# Editing a minibinder against a mosquito EB domain-containing protein

The target is an EB domain-containing protein from mosquitoes (Culicidae), possibly just one domain of it. Its binding site is built largely from loops and strands, mixing exposed hydrophobic side chains with charged ones.

Target sequence: MTSSDIQLLMIGATVTIADGLLLGDTCQHDMDCSDSVKGSYCTLEGTCECSPFYVRLNESSCLPSQLLESECSLSEQCSMRVANSSCIGGRCQCDGGFLQFRKHTCLSRK

The starting binder, a helical miniprotein of 82 residues: GFDIMDRLFDELGGDEDDLEFLLDNIIIAYKIMRKSRRAEYYRRVMIRYIRRLIRKLRKNIGKSAKYRRLYRRAKRFLRKIQ

Folding the sequences together gives this model.
């Protein structure tokens, strides 16, 4: 075991790497983003963004999008894949006035 | 990423509405991922997914005009990105 001061310095350098990139930060490679924020990548513009089918929760988190009936925390997780859907009771469901068709479509009832 | 695409293939059936949804999602993922520093890697990944979809569509082209249209649309997309 190294001394606590040496470990703190090494942890500090590691923490800098672990705290390095957030969504919107400049990057060179996908791994610069994905090491800090699961489900992110480096765009051609050189900034970290959530990967396809991931929803930004905040600058440090991307959440997977979901189909109907799947678990969720945010309505955007549902609506990203399925128009006219929301996260209701912790699961993706069609909005009021819409009828579920398959796991991926909410149809207007009229 | 592509773990989500694998899940779609495993969770969705083979009817024309499910396959249309898959095709739409492959096209969207490609358009986004070509804005990546690893665009050529992701292009090859998307080619594998679109080919998998084309195999599913080919088994069904005799069943309806919609399957045939999806098949042609998928093949056109593959030619565009190869």
């Amino acid at each position: 075991m190294t001394s606590s001061d040496i470990q703190l310095l090494m942890i500090g350098a590691t923490v800098t790497i672990a705290d390095g990139l957030l969504l919107g930060d400049t990057c060179q490679h996908d791994m610069d983003c994905s090491d800090s924020v699961k489900g992110s990548y480096c765009t051609l513009e050189g900034t970290c963004e959530c990967s396809p089918f991931y929803v930004r929760l905040n600058e440090s988190s991307c959440l997977p999008s979901q189909l109907l009936e799947s678990e969720c925390s945010l309505s955007e997780q549902c609506s990203m894949r399925v128009a006219n859907s929301s996260c209701i009771g912790g699961r993706c469901q069609c909005d009021g006035g819409f009828l579920q068709f398959r796991k991926h479509t909410c149809l207007s009832r009229k | 990423g592509f773990d989500i695409m694998d899940r779609l293939f495993d969770e969705l059936g083979g009817d024309e509405d499910d396959l249309e949804f898959l095709l739409d999602n492959i096209i969207i993922a490609y358009k986004i991922m070509r804005k990546s520093r690893r665009a050529e890697y992701y292009r090859r990944v998307m080619i594998r997914y679109i080919r998998r979809l084309i195999r599913k569509l080919r088994k069904n082209i005799g069943k309806s005009a919609k399957y045939r249209r999806l098949y042609r649309r998928a093949k056109r997309f593959l030619r565009k990105i190869q």

The binder's first two helices cover target residues Pro52, Phe53, Leu67 and Arg81. Its acidic residues approach the target's Arg102 and His104, while the loop after its second helix meets the target's Asp30 and Tyr41 through Leu44.

All structures here are predicted, and each effect comes from comparing computed interfaces, with nothing measured. Each step edits the parent, the best design so far. Edits always concern the binder, and three-letter names denote target residues unless marked otherwise.

## The helices over Phe53, Leu67 and Arg81

Step 1 changes isoleucine 28 to asparagine and lysine 35 to leucine. The isoleucine rests on Phe53, and the lysine's backbone hydrogen-bonds to that of Leu44. The predicted binding outlook is strongly negative. The backbone bond survives, but asparagine makes no steady contact, so lost hydrophobic cover on Phe53 is the likelier cause.

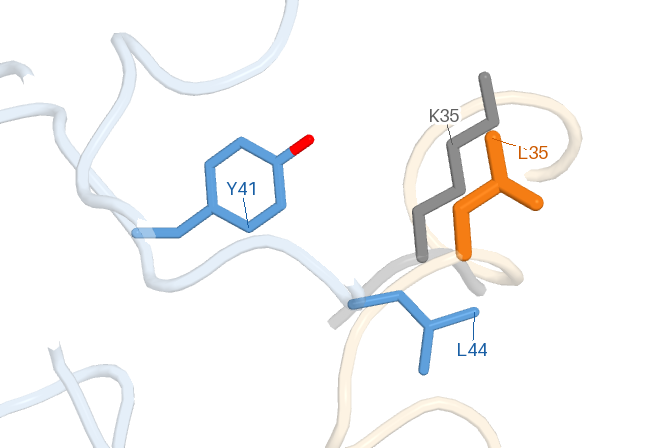
Lysine 35 to leucine near Tyr41 and Leu44, with the old side chain gray, the new one orange and target residues blue. These views use one predicted model apiece and draw its polar contacts as dashes; the discussion ignores those that don't recur across predictions.

Step 2 changes leucine 8 to phenylalanine and phenylalanine 21 to alanine. Both originals touch Leu67, with the leucine also reaching Arg81 and the phenylalanine His104. Carrying these edits, the binder is predicted to be greatly impaired relative to the parent. It cannot be placed reliably, so crowding at position 8 and a cavity at 21 are only possibilities.

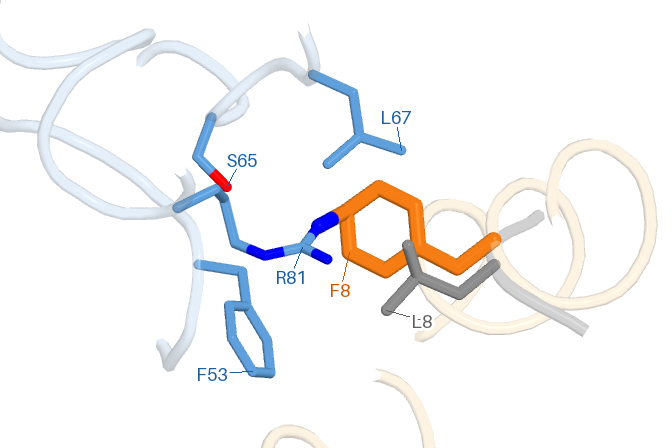
Leucine 8 to phenylalanine among Phe53, Ser65, Leu67 and Arg81.

Step 3 changes glycine 1 to glutamine, asparagine 25 to glutamate and lysine 31 to arginine. The glycine grazes Ser51, Pro52 and Tyr54, the asparagine touches Phe53 and hydrogen-bonds to Arg81, and the lysine has no steady partner. In their presence, modelled binding appears diminished. Glutamine bonds to Ser51 and glutamate forms a salt bridge with Arg81, but lost packing at binder positions 5, 25 and 33 may outweigh these gains.

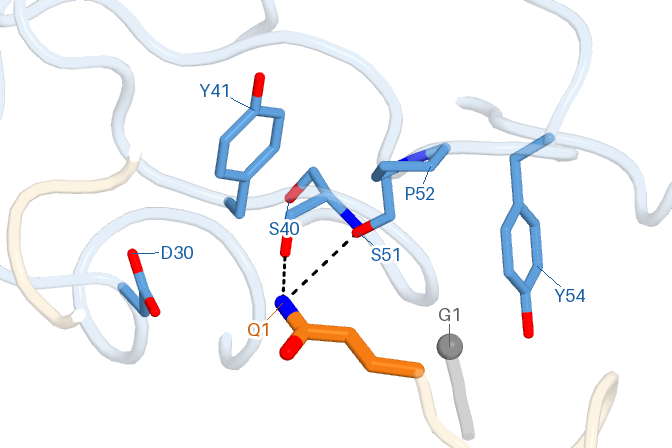
Glycine 1 to glutamine near Ser51, Pro52 and Tyr54.

Step 4 changes isoleucine 4 to valine, isoleucine 32 to phenylalanine and arginine 37 to lysine. Position 4 touches Phe53, Tyr54 and Pro64, position 32 touches Pro52, and the arginine meets Cys42 and bonds to Thr43's backbone. Introducing these edits lowers predicted affinity. Phenylalanine keeps Pro52, but valine retains only Tyr54 and lysine loses the backbone bond. Either loss could matter.

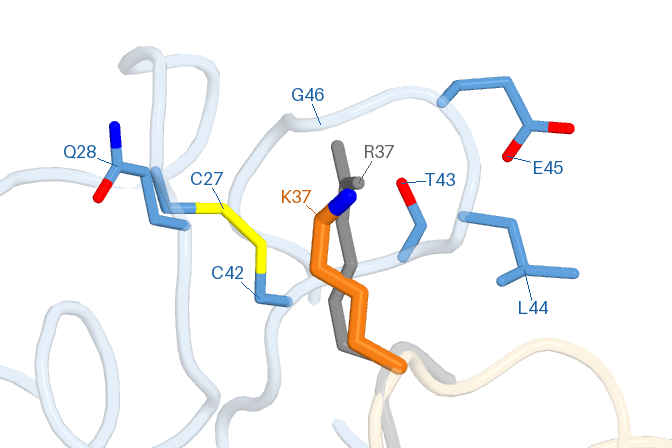
Arginine 37 to lysine beside Cys42, Thr43 and Leu44.

Step 5 changes arginine 7 to valine, phenylalanine 21 to isoleucine and serine 36 to valine. The originals respectively brush Gln66, cover Leu67 and His104, and touch Tyr41. Once edited, the design is expected to be a far weaker binder. No dependable pose emerges. As in step 2, the ring at position 21 is gone, which suggests its importance without isolating it.

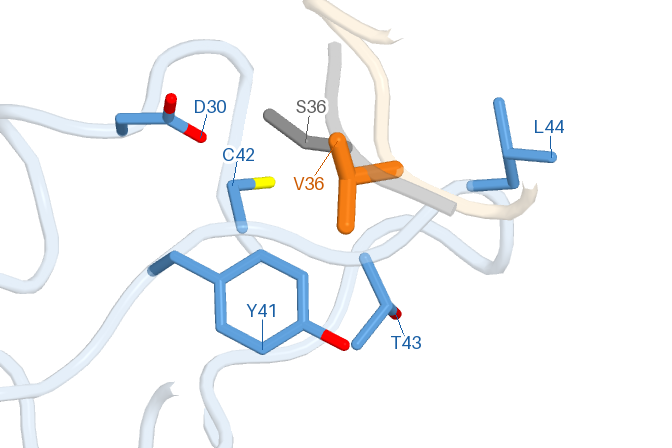
Serine 36 to valine near Asp30 and Tyr41.

Step 6 changes leucine 8 to alanine and leucine 12 to phenylalanine. The former lies against Leu67 and Arg81, while the latter skims Leu67 and His104. The computed binding outlook is negative. Phenylalanine settles onto both its neighbours, but alanine hardly reaches Arg81 and leaves Leu67. Added bulk nearby apparently does not replace the leucine at position 8.

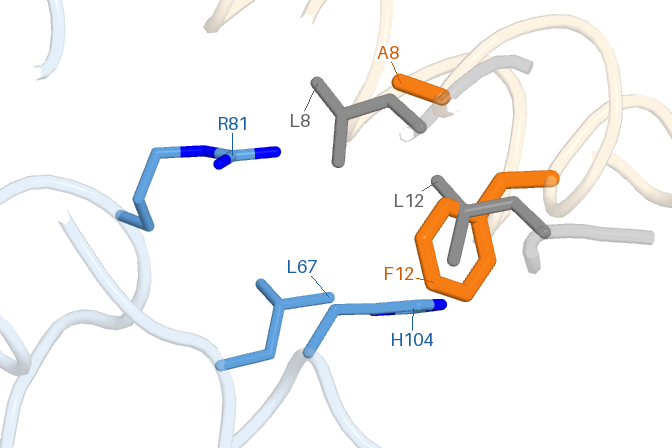
Leucine 12 to phenylalanine and leucine 8 to alanine, with Leu67, Arg81 and His104.

Step 7 changes aspartate 15 to tyrosine, isoleucine 28 to tyrosine and arginine 37 to histidine. Their respective partners are Arg102 (by a salt bridge), Phe53, and Cys42 with Thr43. Carrying these edits, the binder is about unchanged in predicted binding, and the parent stays. The first tyrosine leans on Arg102, the second covers Pro52 and Phe53, and histidine keeps the Thr43 backbone bond. Retaining each partner probably explains the tolerance.

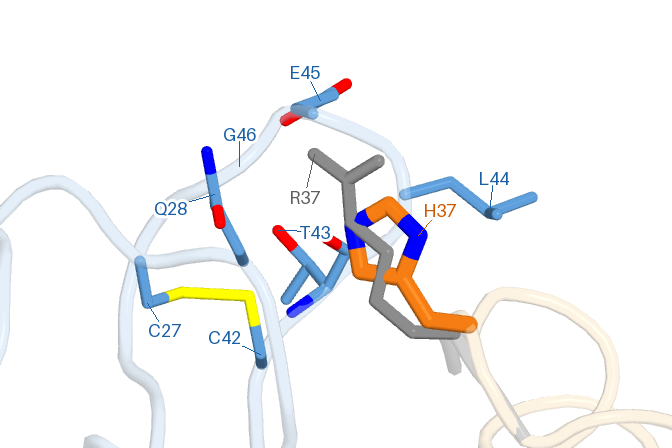
Arginine 37 to histidine beside Cys42, Thr43 and Leu44.

## Around Pro52 and its neighbours

Step 8 changes aspartate 18 to lysine and alanine 29 to leucine. The aspartate hydrogen-bonds to His104, and the alanine sits against Phe53. Introducing the pair sharply lowers predicted affinity. There is no trustworthy pose to inspect, but lysine could be repelled by nearby Arg102, and leucine may fit poorly where a methyl group sufficed.

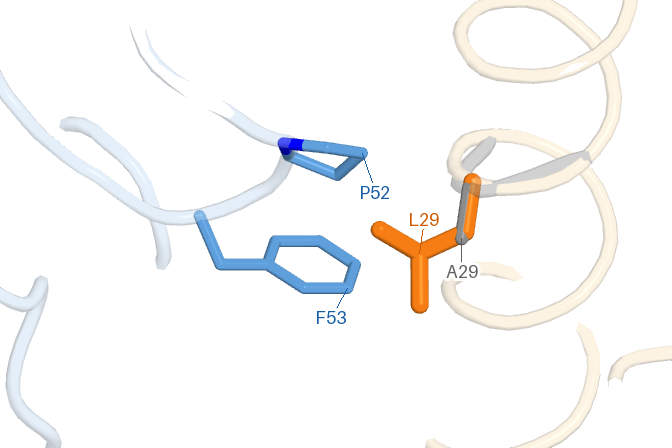
Alanine 29 to leucine near Pro52 and Phe53, with the variant laid onto the parent's pose.

Step 9 changes asparagine 25 to threonine and isoleucine 32 to proline. The asparagine contacts Phe53 and Arg81, and the isoleucine contacts Pro52. Once both are introduced, the design becomes a much weaker binder in the prediction. Its placement is uncertain. Proline lacks the backbone amide hydrogen that a helix needs, so it may distort the second helix, though threonine could also contribute.

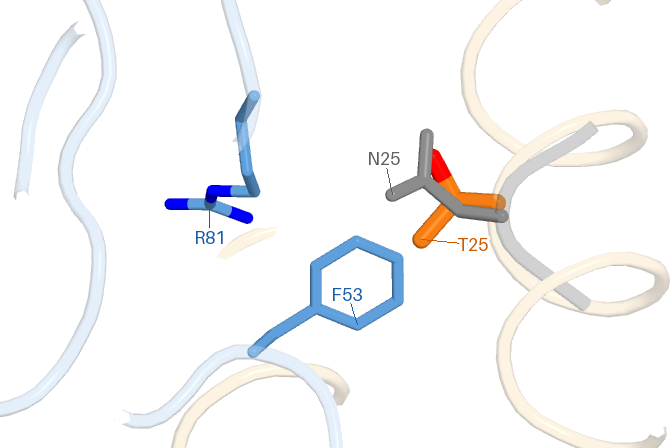
Asparagine 25 to threonine beside Phe53 and Arg81.

Step 10 changes glycine 1 to glutamine and asparagine 25 to glutamate, revisiting the light contacts around Ser51 and the hydrogen bond to Arg81. With this pair present, computed binding appears diminished. Glutamate pairs with Arg81 and keeps Phe53, while glutamine only brushes the surface. Binder Met33 again leaves Tyr41, but the contacts offer no clear explanation. The decline evidently does not require step 3's edit at position 31.

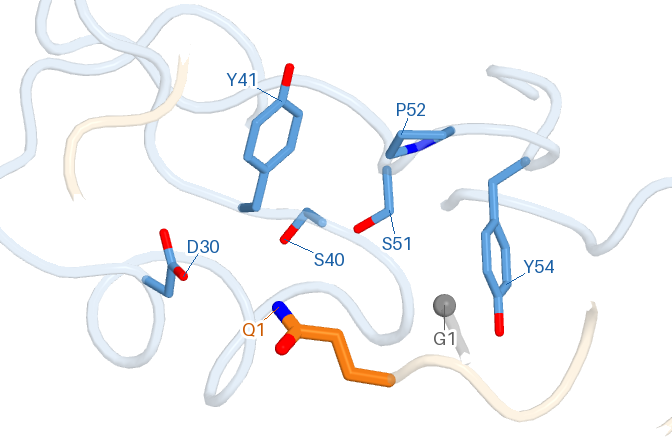
Glycine 1 to glutamine near Asp30, Ser40, Tyr41, Ser51 and Tyr54.

Step 11 changes glycine 1 to tyrosine, alanine 29 to phenylalanine and lysine 35 to serine. The originals respectively graze the Pro52 region, touch Phe53 and bond to Leu44's backbone. The predicted outlook for binding is negative. Phenylalanine reaches Pro52 and Phe53, but the Leu44 bond disappears and binder Met5 and Leu8 lose contacts. The large ring may nudge the helices away from the target.

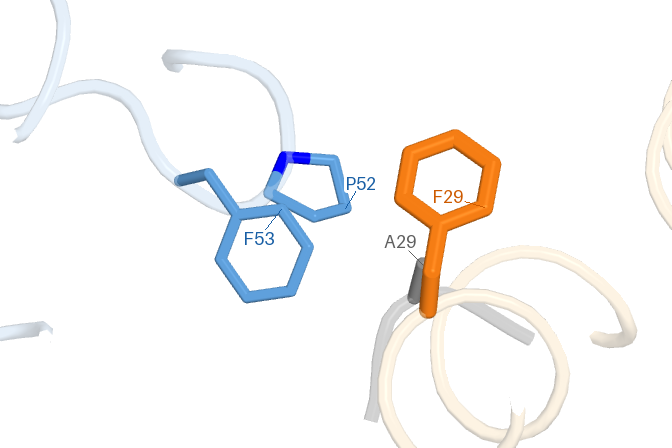
Alanine 29 to phenylalanine beside Pro52 and Phe53.

## The polar edges at Gln66, Asp30 and Arg102

Step 12 changes arginine 7 to tyrosine and arginine 38 to serine. The first arginine scarcely reaches Gln66, and the second lies against Asp30. Carrying these edits, the binder is improved in predicted binding and becomes the parent. Tyrosine rests on Gln66 and Leu67 while hydrogen-bonding to Gln66, Ser70 and Leu67's backbone. Serine bonds to Asp30, and binder Glu11 gains Leu67 and a salt bridge with Lys103. Tyrosine's combination of ring and hydroxyl plausibly suits this mixed surface, although neither edit is tested alone.

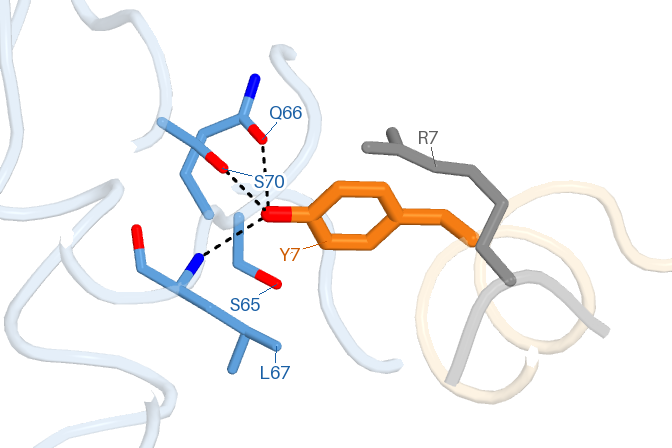
Arginine 7 to tyrosine among Ser65, Gln66, Leu67 and Ser70.

Step 13 changes leucine 12 to glutamate, aspartate 17 to glutamate and tyrosine 42 to phenylalanine. In this parent, the leucine touches Leu67, the aspartate meets Phe101 and pairs with Arg102, and the tyrosine grazes Asp30. In the presence of these edits, modelled binding appears greatly diminished. No reliable pose results. Placing a charge against hydrophobic Leu67 is one plausible cause.

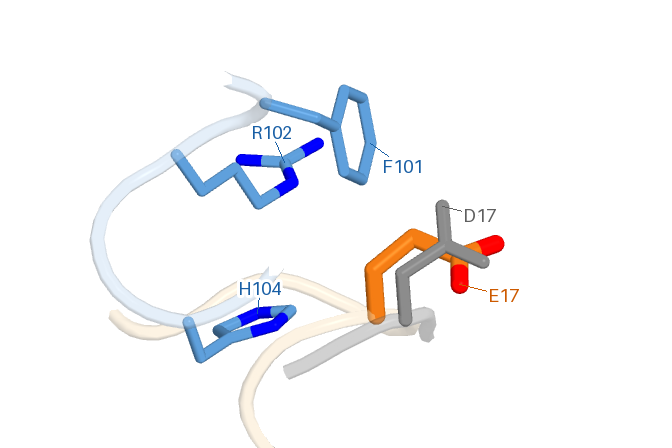
Aspartate 17 to glutamate near Phe101, Arg102 and His104.

Step 14 changes aspartate 17 to glycine and arginine 37 to histidine. The aspartate engages Phe101 and Arg102, while the arginine bonds to the backbones of Gln28, Cys42, Thr43 and Leu44. Introducing both keeps predicted affinity about level, and the parent is retained. Glycine gives up the salt bridge, which therefore seems dispensable here. Histidine's bond to Thr43 and its packing against Cys42 and Leu44 may be enough to hold the loop.

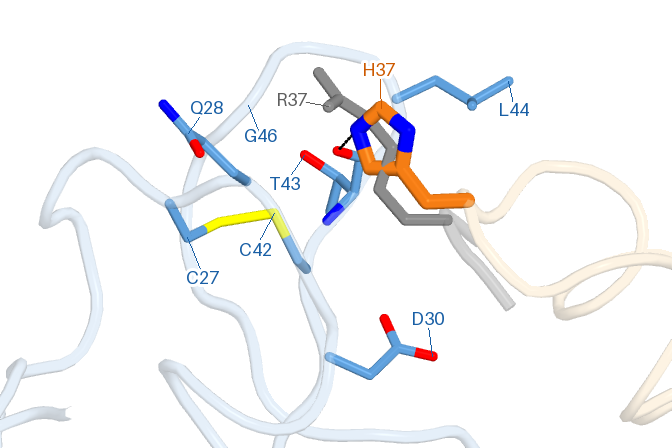
Arginine 37 to histidine among Gln28, Cys42, Thr43 and Leu44.

Step 15 changes aspartate 15 to serine and aspartate 17 to glutamate. Both aspartates form salt bridges with Arg102, and the second also touches Phe101. Once edited, the design is predicted to be a tighter binder and becomes the parent. Serine only brushes Arg102, while glutamate keeps both partners, so the contacts do not readily explain the gain. The result does shift suspicion in step 13 toward the other two edits.

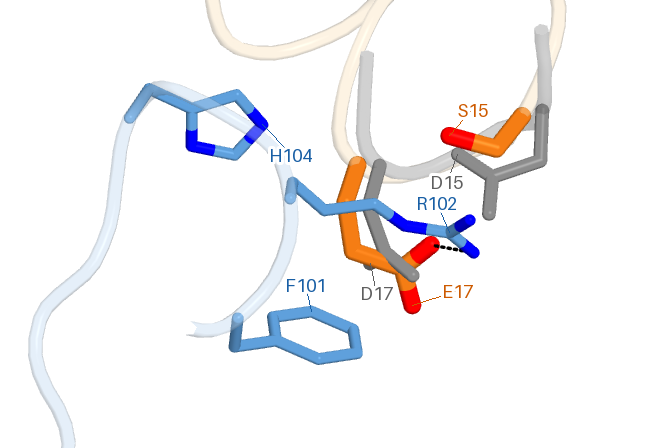
Aspartate 17 to glutamate and aspartate 15 to serine, with Phe101, Arg102 and His104.

## From Arg81 across to the Cys42 strand

Step 16 changes phenylalanine 2 to proline, asparagine 25 to glutamate and isoleucine 28 to arginine. The phenylalanine touches Pro52, the other two touch Phe53, and the asparagine also bonds to Arg81. The predicted binding outlook is positive, and this design becomes the parent. Proline has no steady partner, glutamate pairs with Arg81, and binder Asp3 gains a bond to Tyr54. Arginine lies along Phe53 and bonds to Met80's backbone, bringing its charge close to Arg81. The glutamate may offset that repulsion, a role it lacks in steps 3 and 10.

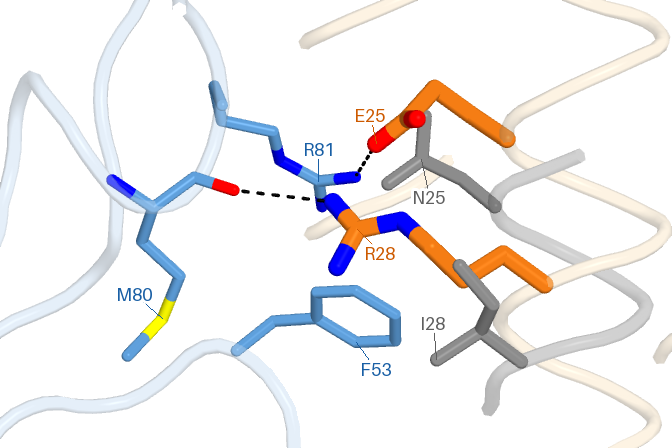
Isoleucine 28 to arginine and asparagine 25 to glutamate, with Phe53, Met80 and Arg81.

Step 17 changes glycine 1 to glutamine, tyrosine 7 to arginine and arginine 37 to lysine. The glycine skims Tyr54, the tyrosine engages Gln66, Leu67 and Ser70, and the arginine bonds to the backbones of Gln28, Thr43 and Leu44. Carrying these edits, the binder is predicted to be impaired relative to the parent. Position 7 keeps only a Gln66 bond, lysine makes none of the backbone bonds, and binder Glu11 loses Lys103. These losses probably share the blame.

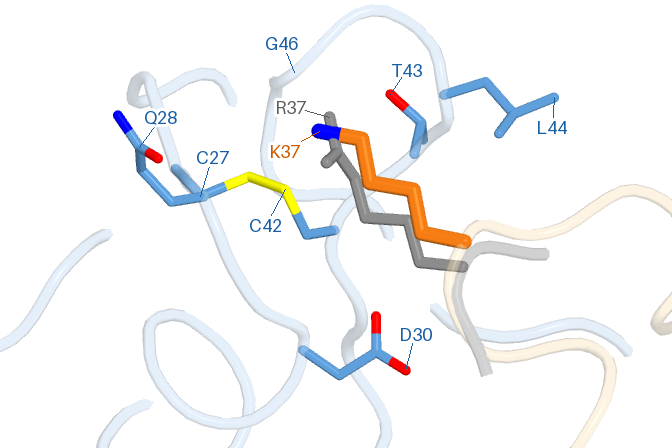
Arginine 37 to lysine among Gln28, Cys42, Thr43 and Leu44.

Step 18 changes serine 15 to glycine and alanine 29 to methionine. The serine now hydrogen-bonds to Arg102, and the alanine touches Phe53. With both edits present, computed binding appears diminished. Glycine loses Arg102, while methionine adds bulk without finding a new partner. A looser loop or crowding at Phe53 could be responsible.

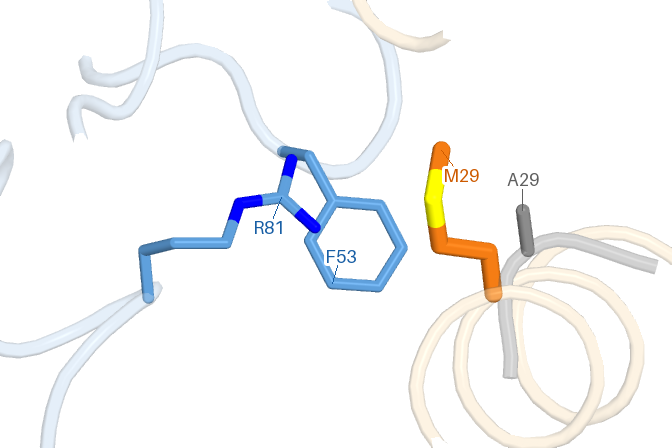
Alanine 29 to methionine near Phe53 and Arg81.

Step 19 changes leucine 8 to phenylalanine, glutamate 25 to aspartate and arginine 37 to leucine. The originals respectively cover Leu67 and Arg81, pair with Arg81, and grip the backbone around Thr43. Introducing these edits greatly lowers predicted affinity. The binder shifts, placing phenylalanine on Phe53 and leucine on Glu45. Aspartate keeps the salt bridge, but binder Tyr7 loses its bond to Leu67's backbone. Extra bulk at position 8 or lost hydrogen bonding at 37 may drive the movement.

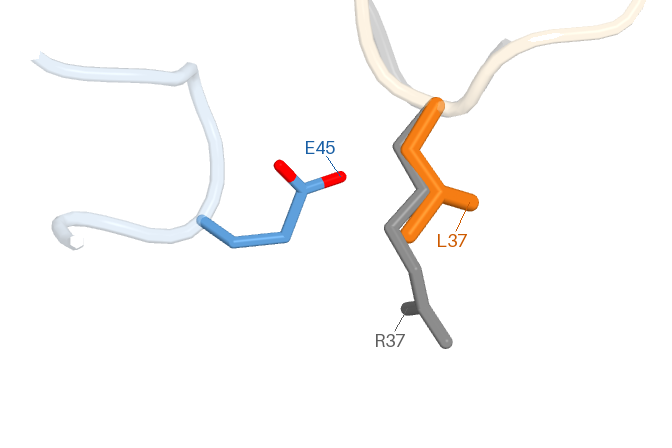
Arginine 37 to leucine near Glu45, with the parent laid onto the new pose.

## The interface as a whole

The best design is the one from step 16, which also carries the edits of steps 12 and 15. It is predicted to bind far better than the start, with a confidently modelled interface.

Final sequence: GPDIMDYLFDELGGSEEDLEFLLDEIIRAYKIMRKSRSAEYYRRVMIRYIRRLIRKLRKNIGKSAKYRRLYRRAKRFLRKIQ

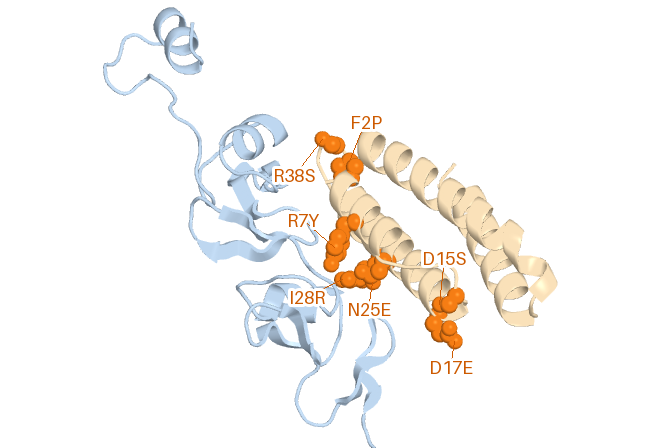
The final complex, with the target pale blue, the binder pale orange and side chains that differ from the start as orange spheres.

Because the edits come in groups, preferences at single positions remain inferences. The predictions favor hydrophobic cover over Leu67 from binder Leu8, Leu12 and Phe21, joined by a tyrosine at position 7 that both packs and hydrogen-bonds. Around Pro52 and Phe53, they favor binder Ile4, Ile32 and Met33, a small alanine at 29, and a side chain at 28 with enough nonpolar surface to lie on Phe53.

Among polar contacts, they favor glutamate at 25 facing Arg81 when arginine occupies 28, and serine at 15 with acidic residues at 17 and 18 near Arg102 and His104. Position 37 suits arginine or histidine, which bond to the target's backbone, and serine at 38 suits Asp30.

The predictions disfavor designs that replace the binder's Gly1, resize its Leu8, remove the ring at 21 or enlarge 29. The same caution applies to glutamate at 12, lysine at 18, proline within the second helix, and lysine or leucine at 37.